The target is a MoaD/ThiS family protein from candidate division NC10 bacterium.

Target sequence: MQDTKLGVREPIAVKVVMLGKSTQELVRDPGTTLADILAEQGVSGQMEARVNGETAHPSRRLADRDVVLLVPKIRGGTR

Starting nanobody, numbered sequentially along the chain: EVKLVESGGGLVQPGGSLRLSCAASGSISSLLVVGWYRQTPGKQRDLVADITDDGITSYGDSVKGRFTISRDNTKNTVYLQMNSLKPEDTAVYYCYGLTYSGEEYWGQGTQVTVSS

This is the structural model for those sequences.
Amino acid sequence: MQDTKLGVREPIAVKVVMLGKSTQELVRDPGTTLADILAEQGVSGQMEARVNGETAHPSRRLADRDVVLLVPKIRGGTR
Amino acid sequence: EVKLVESGGGLVQPGGSLRLSCAASGSISSLLVVGWYRQTPGKQRDLVADITDDGITSYGDSVKGRFTISRDNTKNTVYLQMNSLKPEDTAVYYCYGLTYSGEEYWGQGTQVTVSS
Repeated sequence: MQDTKLGVREPIAVKVVMLGKSTQELVRDPGTTLADILAEQGVSGQMEARVNGETAHPSRRLADRDVVLLVPKIRGGTR
Repeated sequence: EVKLVESGGGLVQPGGSLRLSCAASGSISSLLVVGWYRQTPGKQRDLVADITDDGITSYGDSVKGRFTISRDNTKNTVYLQMNSLKPEDTAVYYCYGLTYSGEEYWGQGTQVTVSS
């Protein structure tokens, strides 16, 4: 009767927003990191990422309903 | 729980200016991104401008240099200053907001008409 699925967690839904371009909702495994999302999205070095409005380390594990915002870097190494 | 209400639209001659306002009924500080889109009949909504909670802005190519978006958190309001207006700027302008929890809100729209 006991459901012993310890270590099995529900998928997370993360909203990924490229400022001025797109908004997507992605469903991913628990343990997905910011770095995983950045790699999947092909994010260039011209962009910075924020989680829920704050800069986060790429190793940060994302939680359900997190919002990843990708913005141009303020200091603008223009290309 | 955020409502967005646009104002400031109207009829203006080519070369004129208008300032649009978007007032938030909830706290604007709950909005990660606020901005303006516009739509002509039969077309998709196009980005005009947006601004993050800490002031990073983005503009559509056709409005760069003519439009300026700004955000006043003390008044819970976002502004779009539109200068050097052209007939091609004629559209319904919608305020858009995205919360830190990923909820999206749209205003009802305000008509801007640039015509002689």

Every structure and binding outcome here comes from a computational prediction, not a measurement.

## Asp54Trp/Ser101Trp

What do two tryptophans do to the nanobody? In CDR2, Asp54 forms a salt bridge with target Arg50, while Ser101 in CDR3 grazes target Arg65 and Val67. The variant underperforms in silico and has no reliable docked position. Lost charge pairing or added bulk could be responsible.

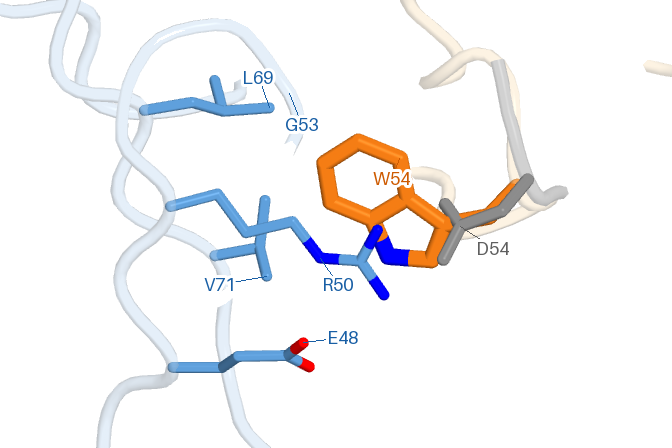
Asp54Trp near target Glu48 and Arg50, with the old side chain gray, the new one orange and target residues blue. Here and below, any dashes link polar atoms that lie close in one sampled model; some don't hold up in repeat predictions, and the text doesn't count them.

## Asp50Val/Leu98Tyr

How does this pair fare? Asp50 in CDR2 rests against target Leu19 and hydrogen-bonds to the target's Gly20 backbone, and Leu98 in CDR3 contacts target Val17. The calculation disfavors the variant and cannot place it confidently. Valine cannot make that hydrogen bond, though either mutation may be at fault.

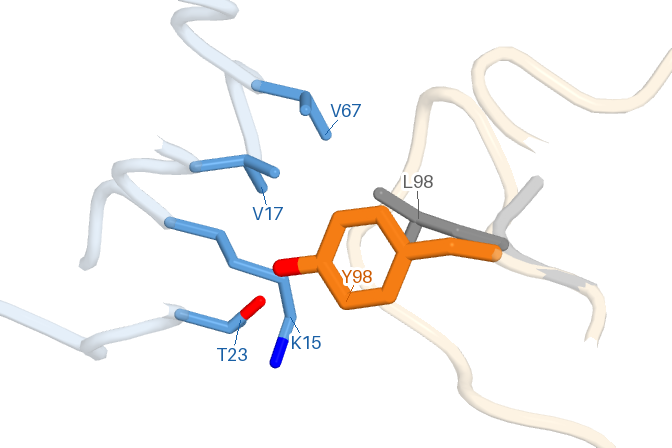
Leu98Tyr, overlaid on the earlier pose, near target Lys15 and Val17.

## Leu98Trp

Does a larger hydrophobic residue suit the spot where Leu98 meets target Val17? This variant underperforms in silico. Its binding mode is uncertain, but the indole ring may be too bulky for the space.

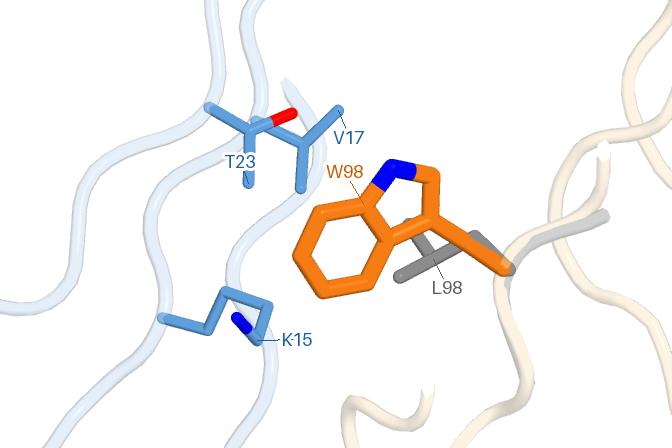
Leu98Trp, overlaid on the earlier pose, near target Lys15 and Val17.

## Glu104Asn

Does charge matter at Glu104, a CDR3 residue that only brushes target Lys15 and Thr23? The neutral amide is disfavored by the calculation, with no dependable pose. Attraction to the lysine may count for more than the light contact suggests.

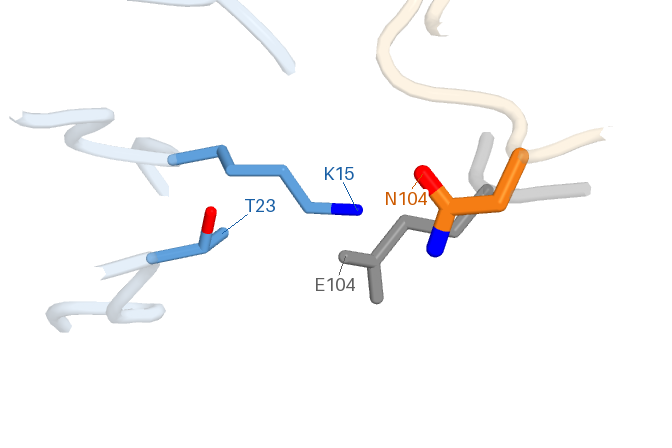
Glu104Asn near target Lys15 and Thr23.

## Asp50Glu

What if Asp50, which contacts target Leu19 and Gly20, grows by one carbon? The computed result is about level, so the working design keeps aspartate. Glutamate preserves both the packing and the hydrogen bond, suggesting that either acid fits.

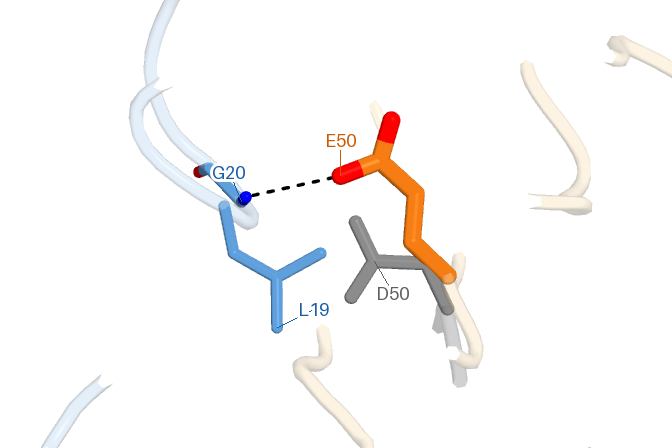
Asp50Glu beside target Leu19 and Gly20.

## Thr52Met

Can methionine replace Thr52, which lies against target Leu19 from CDR2? The variant underperforms in silico, and no convincing complex emerges. A long, flexible chain may fit less well than compact threonine.

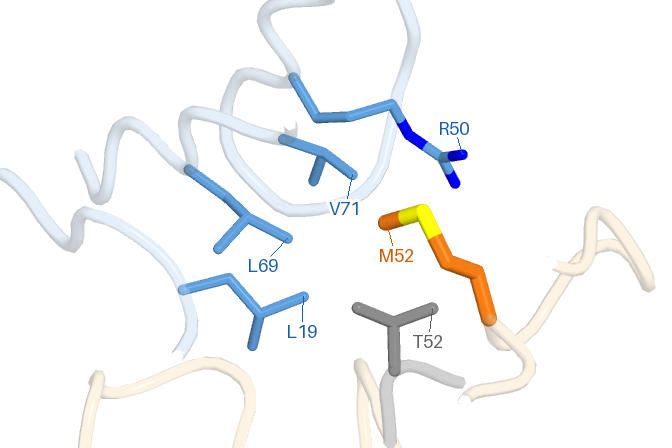
Thr52Met near target Leu19, Leu69 and Val71.

## Tyr100Phe

Does Tyr100 in CDR3 need its hydroxyl where it meets target Asn52 and Gly53? The calculation sees little difference, and tyrosine stays. Phenylalanine keeps both contacts, while nanobody Leu98 picks up target Lys15. The ring appears to do the work.

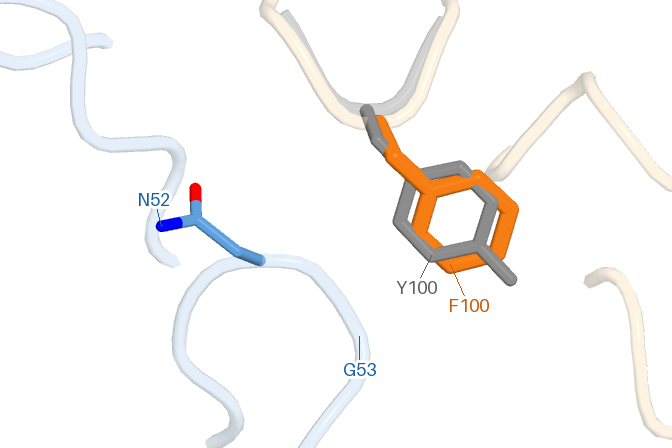
Tyr100Phe beside target Asn52 and Gly53.

## Glu104Leu

How does a hydrophobic residue compare with Glu104 at its light contact with target Lys15 and Thr23? Leucine is disfavored by the calculation and leaves the docking unresolved. Like asparagine, it offers the lysine no opposite charge.

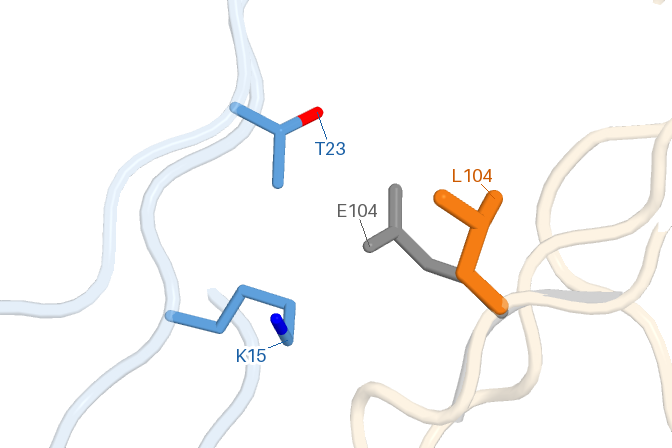
Glu104Leu, overlaid on the earlier pose, near target Lys15 and Thr23.

## Asp54Trp

What happens when tryptophan replaces Asp54, the partner of target Arg50, with Ser101 left alone? The variant underperforms in silico, again without a reliable pose. This mutation is therefore harmful by itself, plausibly because it removes the salt bridge.

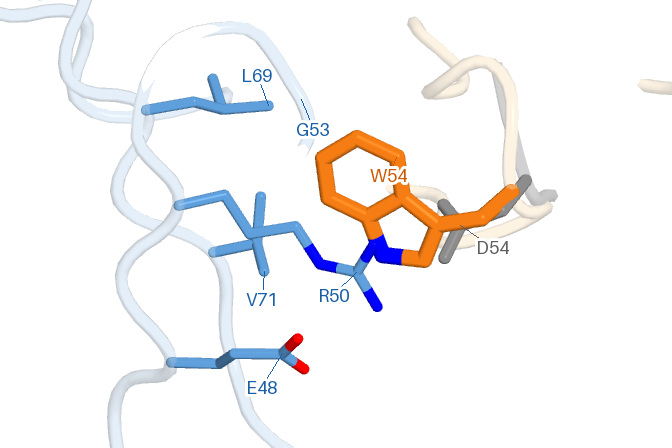
Asp54Trp near target Glu48, Arg50 and Leu69.

## Ser101Asp

Does an acid help at Ser101, which skims target Arg65 and Val67? The prediction is essentially unchanged, and serine is retained. Aspartate only grazes the valine and forms no salt bridge with the arginine, so its charge seems to go unused.

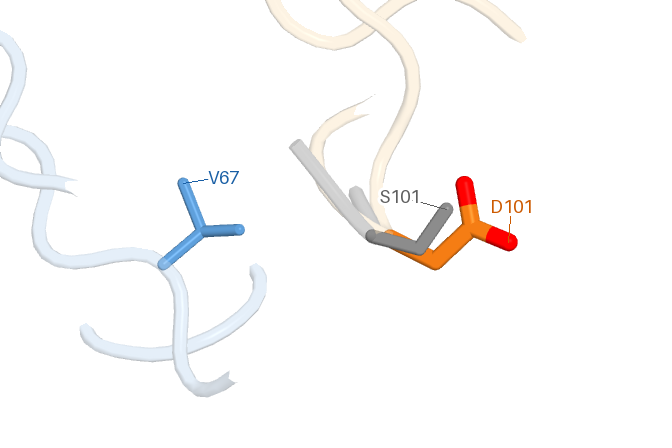
Ser101Asp near target Val67.

## Asp54Tyr

Can a polar aromatic residue stand in for Asp54 opposite target Arg50? The calculation disfavors tyrosine and settles on no clear arrangement. As with tryptophan, a ring seems a poor substitute for the negative charge.

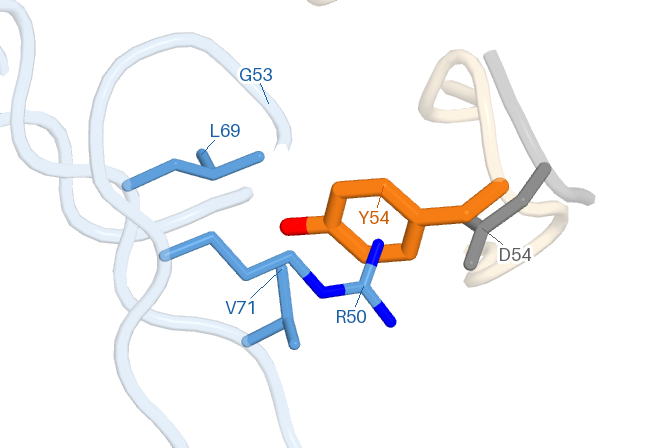
Asp54Tyr, overlaid on the earlier pose, near target Arg50 and Leu69.

## Glu104Thr

Would a small hydroxyl side chain serve where Glu104 brushes target Lys15 and Thr23? Threonine underperforms in silico, with the nanobody's placement in doubt. Three different neutral replacements now point to the acid as the useful feature.

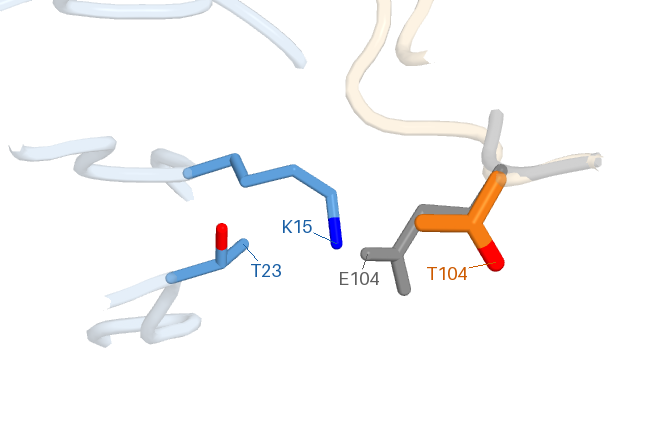
Glu104Thr, overlaid on the earlier pose, near target Lys15 and Thr23.

## Val33Leu/Leu98Gln

What comes of changing two hydrophobic contacts together? Val33 in CDR1 sits against target Leu19 and Leu69, and Leu98 against target Val17. The pair is disfavored by the calculation and yields no trustworthy pose. Crowding at 33 or polarity at 98 could explain it.

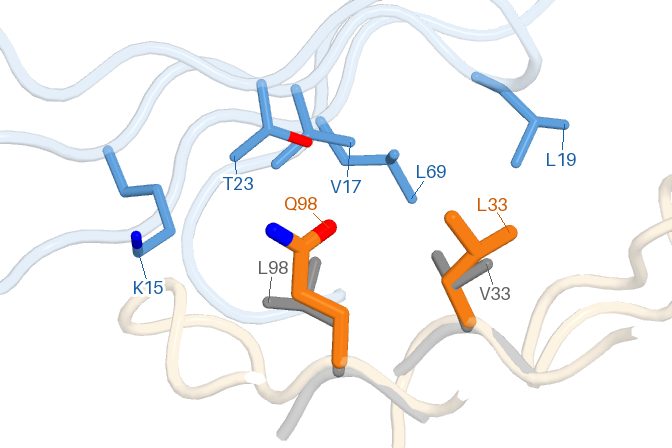
Val33Leu/Leu98Gln, overlaid on the earlier pose, near target Val17, Leu19 and Leu69.

## Asp54Glu

What does a longer acid do in place of Asp54, paired with target Arg50? It outperforms the starting nanobody in silico and becomes the working design. Glu54 keeps the salt bridge and also packs against the arginine. That added contact probably outweighs its closeness to the like-charged target Glu48.

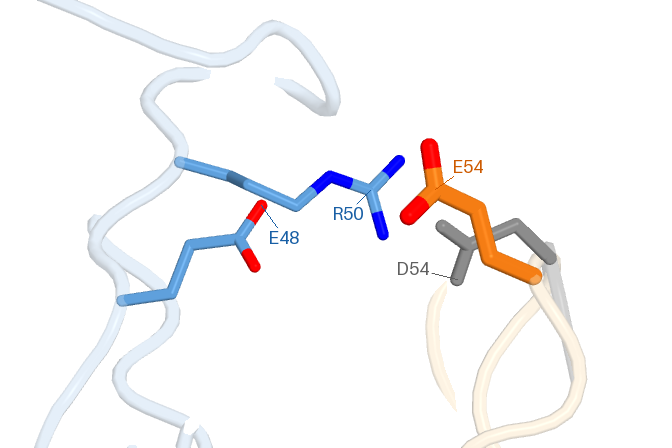
Asp54Glu beside target Glu48 and Arg50.

## Ile51Asp/Gly102Asn

How do two polar substitutions affect the working design? Ile51 in CDR2 has no steady target contact, and Gly102 in CDR3 now only grazes target Lys15 and Val67. The calculation favors this variant by a large margin, and both mutations are carried forward.

Asn102 packs against target Lys15, Arg65 and Val67 and hydrogen-bonds with Arg65, using the backbone of each residue. Asp51 just brushes target Leu19. Nanobody Leu32, Leu47 and Thr52 gain contacts with target Val67, Lys21 and Leu69, respectively, while Val33 loses target Leu19 and Leu98 loses target Val17. Anchoring by Asn102 is a plausible cause, but neither mutation is tested alone.

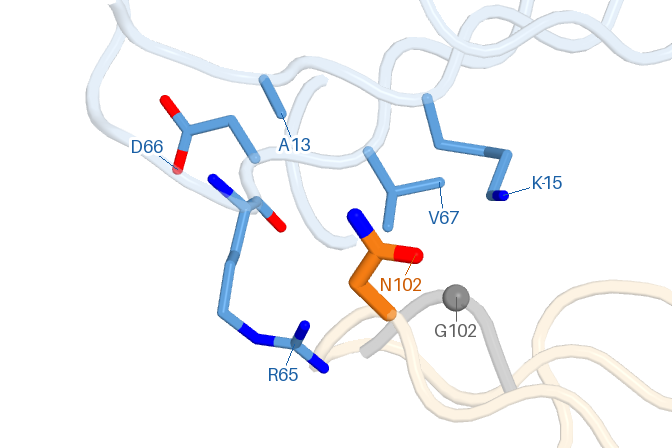
Gly102Asn among target Lys15, Arg65 and Val67.

## Ser58Gly

What follows from removing the side chain of Ser58, a CDR2 residue resting on target Leu19? Glycine outperforms serine in silico and joins the working design. Gly58 only skims target Leu19 and Gly20, and framework Lys64 comes near the like-charged target Lys21. These contacts do not explain the gain, though extra room or flexibility might.

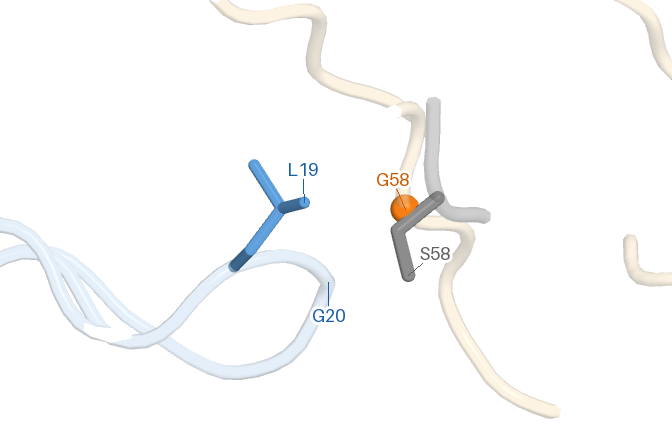
Ser58Gly near target Leu19 and Gly20.

## What the target wants

The best design overall is Ile51Asp/Asp54Glu/Ser58Gly/Gly102Asn, which far outperforms the start in silico and has a confidently predicted interface.

Final sequence: EVKLVESGGGLVQPGGSLRLSCAASGSISSLLVVGWYRQTPGKQRDLVADDTDEGITGYGDSVKGRFTISRDNTKNTVYLQMNSLKPEDTAVYYCYGLTYSNEEYWGQGTQVTVSS

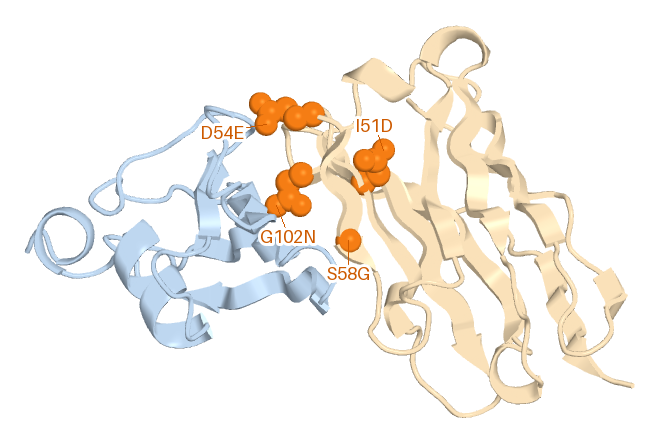
The final complex, with the target pale blue, the nanobody pale orange and the changed side chains as orange spheres.

The predictions favor modestly sized side chains over the target's hydrophobic Leu19, Val67, Leu69 and Val71, supplied by nanobody Leu32, Val33, Thr52, Ile56 and Leu98. Nanobody Leu47 covers target Gly20 and Lys21, and Tyr37 hydrogen-bonds to target Thr23.

Around this patch, they favor acids facing positive charges: in the final model, nanobody Asp53 and Glu54 pair with target Arg50, and Glu104 with target Lys15. The nanobody's backbone hydrogen-bonds to target Arg65 at Ser101 and Asn102, the latter favored together with Asp51. Glycine is preferred to serine at nanobody position 58, while either acid serves at 50 and either tyrosine or phenylalanine at 100.

The predictions argue against aromatic residues at nanobody position 54, neutral ones at 104, methionine at 52 and tryptophan at 98.